Sequence variants of a minibinder against toxin YoeB

Target, toxin YoeB: MRLIFAANAWEDYLYWQKSDRKILNRINTLIKDIQRQPFEGIGKPEPLKHGLSGYWSRRITDEHRMVYKVEDDSILIAQLRYHY

Starting minibinder: LEEIKEAMKEKFGEEKFKDAEKSKDGMDLEIELVGKEDDKELKKMAESAYKELLKIKDNGYKKGKYALQIEESEDENGNPQKILNIYFDLKKQ

Computed backbone of the complex, before any changes:
Amino acid sequence: MRLIFAANAWEDYLYWQKSDRKILNRINTLIKDIQRQPFEGIGKPEPLKHGLSGYWSRRITDEHRMVYKVEDDSILIAQLRYHY
Amino acid sequence: LEEIKEAMKEKFGEEKFKDAEKSKDGMDLEIELVGKEDDKELKKMAESAYKELLKIKDNGYKKGKYALQIEESEDENGNPQKILNIYFDLKKQ
């Protein structure tokens, strides 16, 4: 299964890598859990609607969400910083 | 949160228990342990933390789901050790 970062999501990932190791560790844990079970698991996964239909969200912290989409044999990470 | 910290200190000791944190909205809990054991024993430590959390009345824990992340690290003397980051979902308050 392929893991794909949108350009802004990759910048978010690099931001956390430099800025907060605990948040990066949580993000890595969430990604592994999404790869194992895309729609169930830690971080209260929920489907998004309207302009984000087809995307899912998991909690990173109270202020930050992981936004992702599952397509065929890949997971697209769309956002790793802020609330959508 | 202090009740959770005291329970973890009592179970694992101050040498292994490093921290526990909740998100500001109280929906996420992270517990940090350290150890030098192999991964199988570290997974047992994570299960022990889960069981201790269940003993605390009104802990807000959403039963049945936690995740473990193991990180390579070093102790104060430069000897290898591992950090266990254990993530729990809490119920909305």

All structures and binding effects described here are computed predictions, not experimental measurements.

The first step combines Lys24→Arg in a binder loop with Lys91→Glu in strand 4, and is expected to enhance affinity. Lys24 only grazes target Asp62 and Glu63, whereas Arg24 forms salt bridges with both and rests against Glu63. Binder residue 91 stays at the fringe of target Lys44. The broad guanidinium group plausibly reaches the acidic loop better, although neither mutation is tested alone. This variant becomes the parent, the design on which steps are built and judged until a better one replaces it.

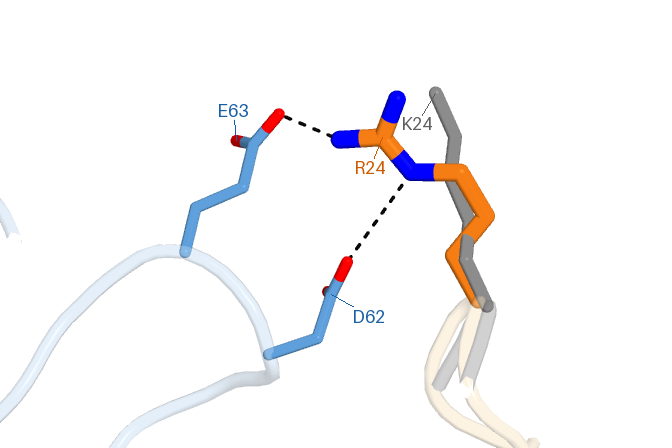
Lys24→Arg beside target Asp62 and Glu63, with the old side chain in gray, the new one in orange and target residues in blue. Only one of the repeated predictions is pictured each time, with dashes for its possible hydrogen bonds; only those that persist from model to model count as bonds in the text.

Asp89→Pro, in strand 4, is expected to reduce affinity sharply. Asp89 lies against target Ile42 and Lys44 and hydrogen-bonds to the backbone of Gly43 and Lys44, while the variant has no reliably predicted binding mode. Proline lacks a side-chain acceptor for those bonds and may also distort the strand. The mutation is dropped.

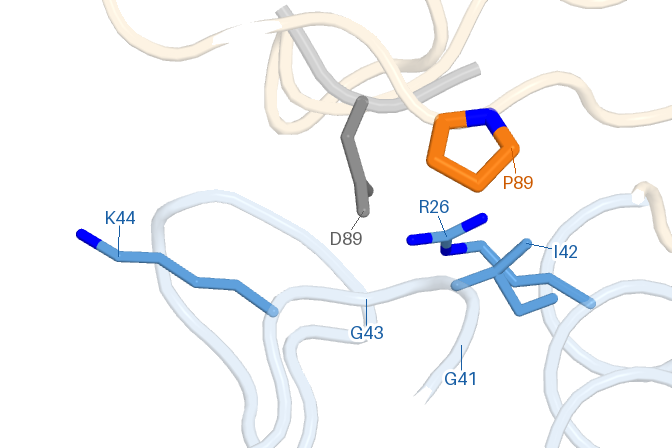
Asp89→Pro with target Arg26 and the Gly41 to Lys44 loop.

Pairing Asp25→Glu in the loop with Asp28→His in strand 2 brings a large predicted loss of affinity. In the parent, both aspartates form salt bridges with target Arg59, and Asp28 also pairs with target Arg26. The variant cannot be placed with confidence. Lengthening one acid and neutralizing the other probably spoils the fit to these arginines, but their separate effects are unknown.

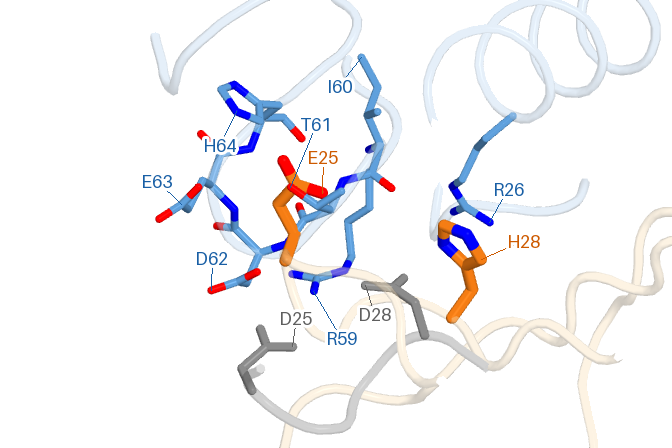
Asp25→Glu and Asp28→His, overlaid on the parent pose near target Arg26, Arg59 and Asp62.

Phe88→Ile, in strand 4, is expected to enhance affinity. Either side chain makes only marginal contact with target Ile42, so the contacts do not explain the gain. Beta-branched isoleucine favors strands and might steady the neighboring binder residues Tyr87 and Asp89. Ile88 is carried forward.

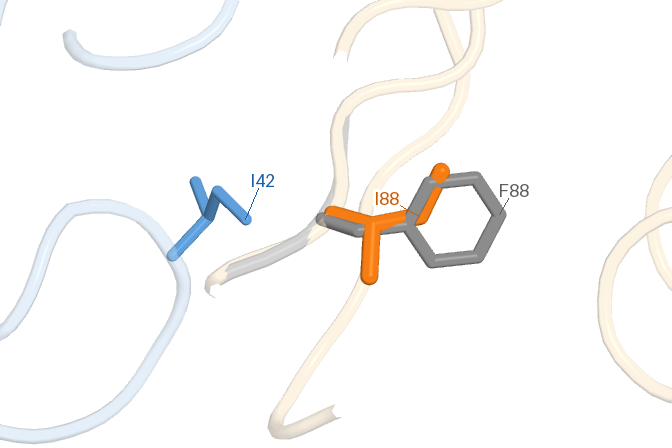
Phe88→Ile near target Ile42.

With Arg24→Pro in the loop and Gln69→Asp in strand 3, expected affinity falls steeply. In the current parent, Arg24 pairs with target Glu63, and Gln69 leans on Asn25 and Thr29 of the target helix. No dependable complex emerges for the variant. Proline removes the charge and constrains the loop, while aspartate may be too short to reach the helix, so either could be responsible.

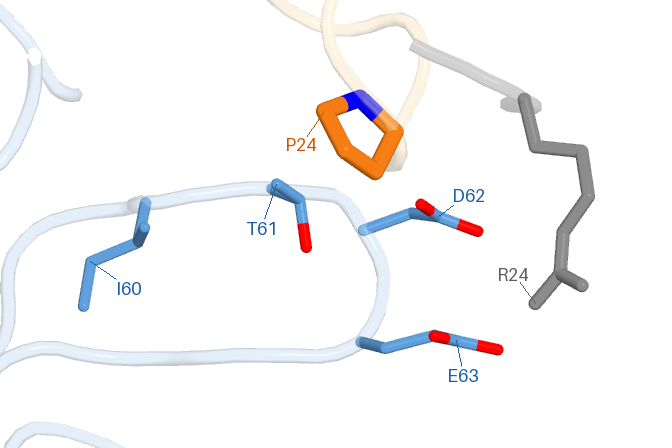
Arg24→Pro, superimposed on the parent pose beside target Ile60 to Glu63.

Glu71→Tyr in strand 3 and Leu90→Gln in strand 4 are together expected to reduce affinity greatly. Glu71 makes a salt bridge with target Arg21 and a hydrogen bond to target Asn25, and the Leu90 backbone bonds to target Lys44. The variant's placement is uncertain. Tyrosine cannot supply the salt bridge, whereas glutamine could in principle keep a backbone bond, but the pair does not isolate the cause.

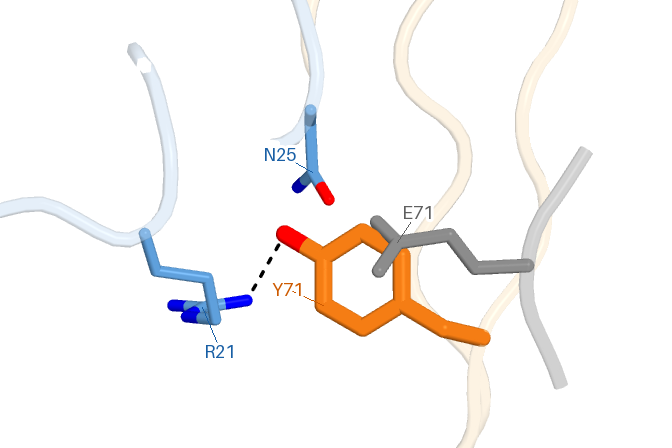
Glu71→Tyr with target Arg21 and Asn25.

The next step, Met27→Ala in the loop, lowers predicted affinity by a wide margin. Met27 lies along target Arg59, and with alanine the binder has no well-defined position on the target. The long, flexible methionine may support the arginine that binder Asp25 and Asp28 engage, which a methyl group could hardly do.

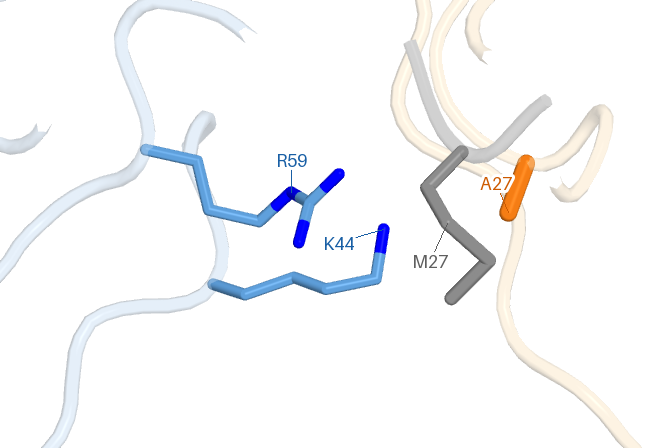
Met27→Ala near target Lys44 and Arg59.

Combining Ala67→Leu in strand 3 with Glu91→Gln in strand 4 is expected to reduce affinity severely. Ala67 sits against target Ile42, while Glu91 merely brushes target Lys44. The variant yields no trustworthy arrangement. Leucine may overfill a space suited to alanine, though an effect of the lost charge at position 91 cannot be excluded.

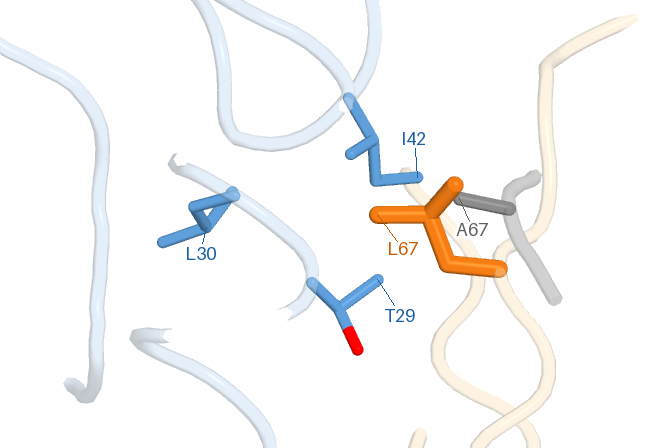
Ala67→Leu among target Thr29, Leu30 and Ile42.

For Tyr87→Leu, in strand 4, the prediction is much weaker binding. The tyrosine spans target Arg26, Thr29 and Ile42, but leucine reaches only Ile42. Elsewhere, binder Ser23 gains a hydrogen bond to target Arg59 and binder Glu30 a salt bridge with target Arg26, without making up the loss. A broad aromatic ring seems better able to cover the target's helix and loop at once.

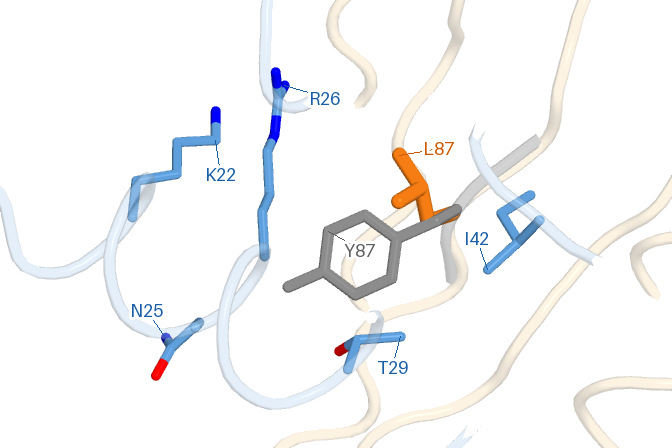
Tyr87→Leu with target residues including Arg26, Thr29 and Ile42.

Glu30→Tyr in strand 2, made with Asp89→His in strand 4, is expected to reduce affinity strongly. Glu30 has little contact with target Lys22, whereas Asp89 fits against target Ile42 and Lys44 and bonds to the Gly43 backbone. How the variant would sit is unresolved. Histidine may suit this loop less well than a compact carboxylate, although the tyrosine could also contribute.

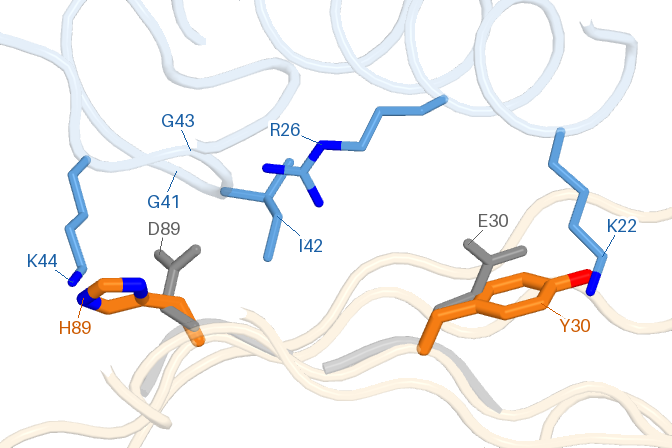
Asp89→His and Glu30→Tyr, laid over the parent pose with target Lys22, Arg26 and Gly41 to Lys44.

The loop mutation Asp25→Phe causes a large drop in modelled affinity. Asp25 pairs with target Arg59 and touches target Asp62, and no convincing complex is obtained with phenylalanine. A bulky nonpolar ring cannot form the salt bridge and is probably ill suited to such charged surroundings.

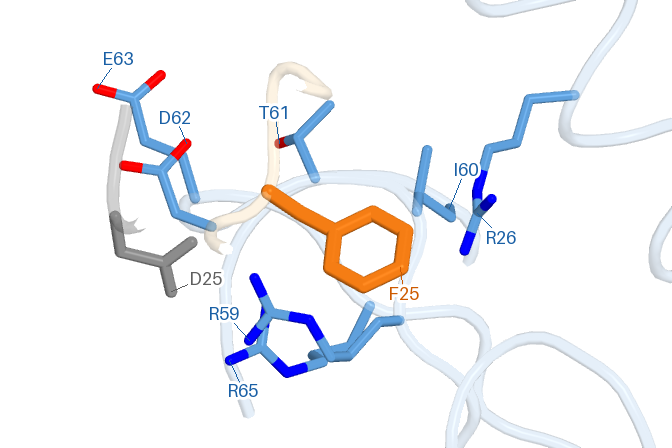
Asp25→Phe, overlaid on the parent pose near target Arg59 and Asp62.

Glu32→His, in strand 2, is expected to reduce affinity greatly. Although Glu32 forms a salt bridge with target Lys22 in the starting design, it only skims that lysine in the current parent, as does histidine. The contacts therefore leave the result unexplained. Loss of negative charge near a basic helix is one possibility.

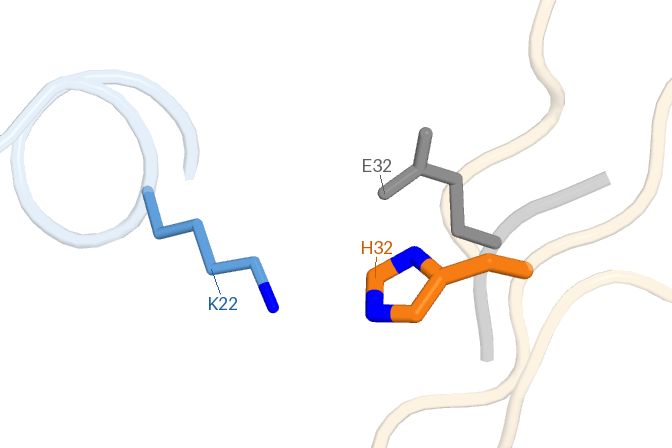
Glu32→His beside target Lys22.

With Asp25→Gly in the loop, predicted binding is far weaker. Glycine has no side chain to meet target Arg59 or Asp62, and the variant cannot be positioned reliably. Since both a large and a minimal replacement fare poorly, the missing carboxylate is a likelier common cause than size.

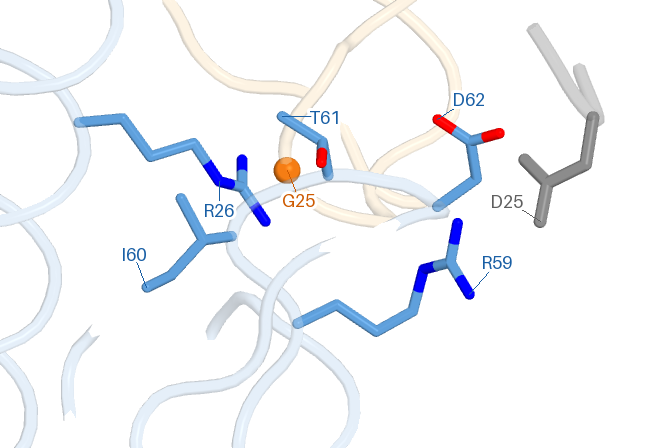
Asp25→Gly, superimposed on the parent pose with target Arg26 and Arg59 to Asp62.

The following step joins Glu71→Tyr in strand 3 to Ile88→Asp in strand 4, and is expected to reduce affinity sharply. It removes the acid that engages target Arg21 and Asn25, and puts a charge at a hydrophobic position only loosely in touch with target Ile42. The resulting geometry is uncertain. A lost salt bridge, a destabilized strand or both may account for the decline.

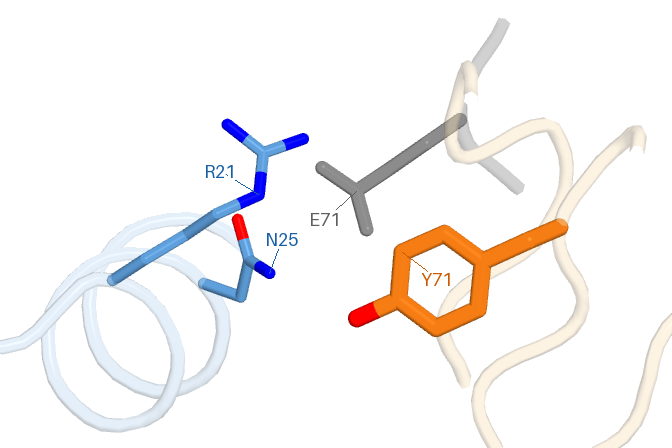
Glu71→Tyr, placed on the parent pose beside target Arg21 and Asn25.

Met27→Leu in the loop plus Glu71→Thr in strand 3 gives much lower computed affinity. The parent uses these positions to contact target Arg59 and the Arg21/Asn25 pair, respectively, while the variant lacks a credible binding mode. Branched leucine may not follow the arginine as methionine does, and threonine is short and uncharged. Their effects cannot be separated.

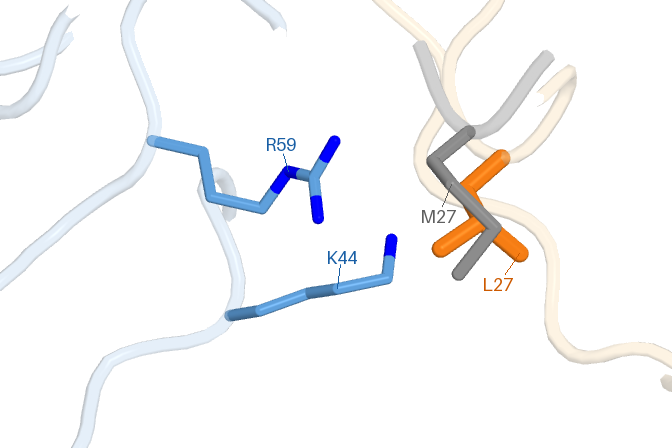
Met27→Leu with target Lys44 and Arg59.

Asp89→Met, in strand 4, is expected to reduce affinity by a wide margin. Methionine could in principle lie against target Ile42 and Lys44, but it is a poor substitute in the hydrogen bond to the Gly43 backbone, and no clear placement results. Together with the proline and histidine variants, this suggests a need for a small, strong acceptor.

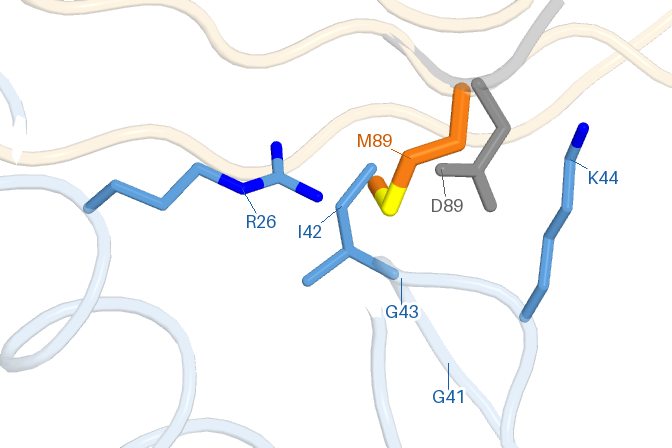
Asp89→Met, overlaid on the parent pose at target Gly41 to Lys44.

Adjacent strand 4 mutations, Asp89→Leu and Leu90→Phe, produce a steep fall in expected affinity. The parent residues hydrogen-bond to target Gly43 and Lys44, respectively, and the variant's contacts cannot be assigned with confidence. Leucine resembles aspartate in shape but is nonpolar, which fits a role for the carboxylate, although the added bulk at position 90 may matter too.

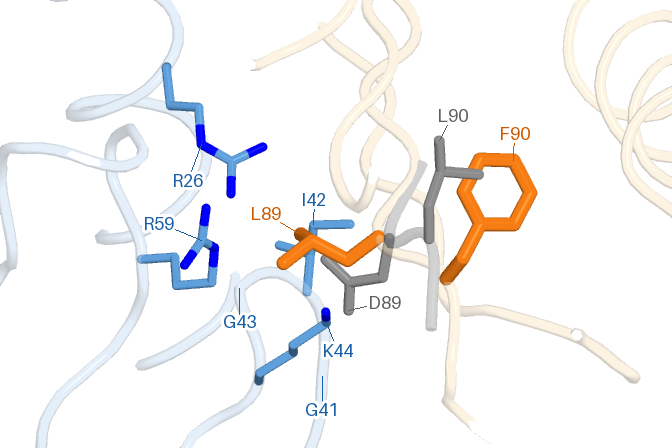
Asp89→Leu and Leu90→Phe, laid over the parent pose near target Gly41 to Lys44 and Arg59.

Glu21→Arg in strand 1, together with Leu68→Tyr in strand 3, is expected to enhance affinity. Binder Glu21 has a salt bridge with target Lys22, whereas the new arginine rests against that lysine despite their like charges, and binder Asp19 also loses its bridge to it. Leu68 has no stable target contact, while Tyr68 lightly touches target Thr29, and binder Glu71 now packs against target Asn25. Improved packing may outweigh the electrostatic cost, but the contacts do not clearly explain the gain, and neither mutation can be credited alone. Both enter the parent.

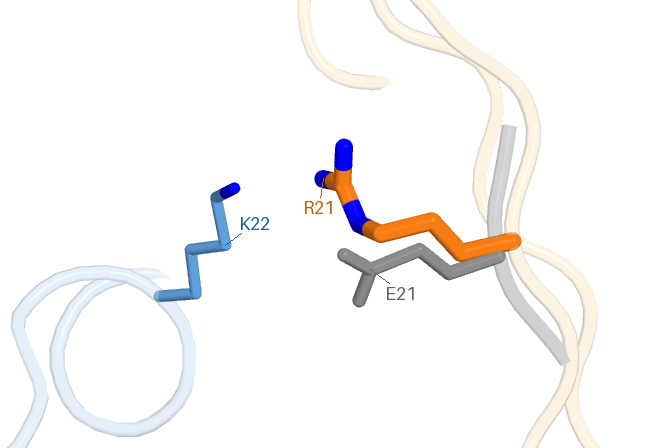
Binder Glu21→Arg beside target Lys22.

Asp28→Gly, in strand 2, is expected to reduce affinity severely. The salt bridges with target Arg26 and Arg59 disappear, and glycine makes no lasting contact. Binder Asp25 also loses target Arg59 and Asp62, and binder Gln69 leaves target Thr29. New contacts from binder Arg24 to target Asp20, Thr61 and Asp62 do not compensate. Asp28 thus appears to organize the surrounding interface, and the parent is retained.

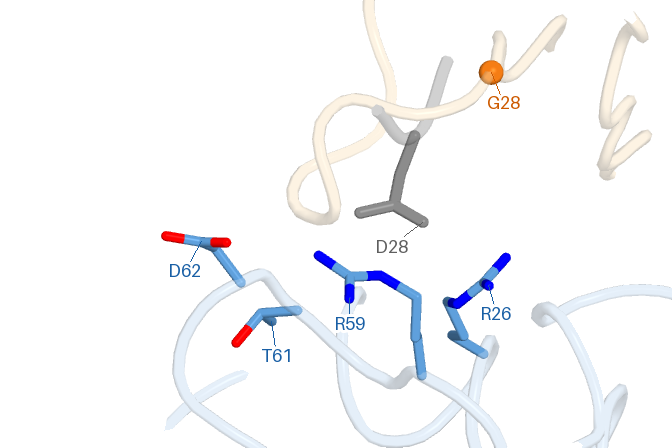
Asp28→Gly with target Arg26, Arg59, Thr61 and Asp62.

The best design overall carries Glu21→Arg, Lys24→Arg, Leu68→Tyr, Phe88→Ile and Lys91→Glu. Its interface is modelled with confidence, and its predicted affinity is far higher than that of the starting design.

Final minibinder: LEEIKEAMKEKFGEEKFKDARKSRDGMDLEIELVGKEDDKELKKMAESAYKELLKIKDNGYKKGKYAYQIEESEDENGNPQKILNIYIDLEKQ

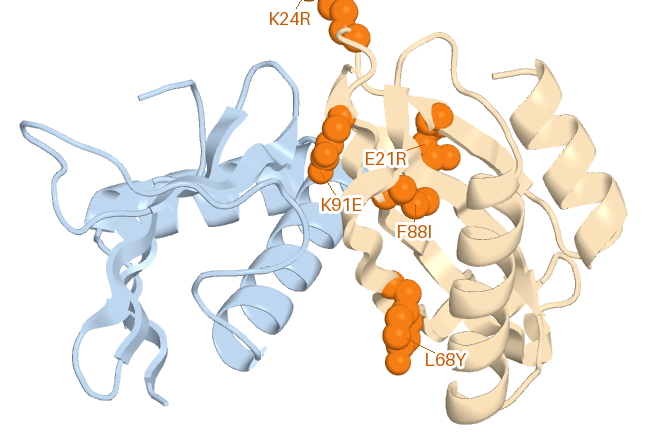
The final complex, with the target in pale blue, the binder in pale orange and side chains that differ from the start as orange spheres.

Against YoeB, the predictions favor well-placed acidic side chains on the binder: Asp25 at target Arg59, Asp28 between target Arg26 and Arg59, and Asp89 at the backbone of target Gly43. They also favor the aromatic Tyr87 across target Arg26, Thr29 and Ile42, and the long Met27 along target Arg59. Single mutations support each of these choices, as well as keeping Glu32, whose role is unclear. Evidence from paired mutations is less direct, but points to an acid at position 71 for target Arg21 and Asn25, glutamine at 69 against the helix, a small residue at 67 beside target Ile42, and leucine at 90, whose backbone bonds to target Lys44.

The favored mutations lie around this core: isoleucine at 88, Arg24 with Glu91, and Arg21 with Tyr68. The predictions argue against replacing the central carboxylates with neutral or hydrophobic groups, trimming the side chains at 27 or 87, and placing proline at 89.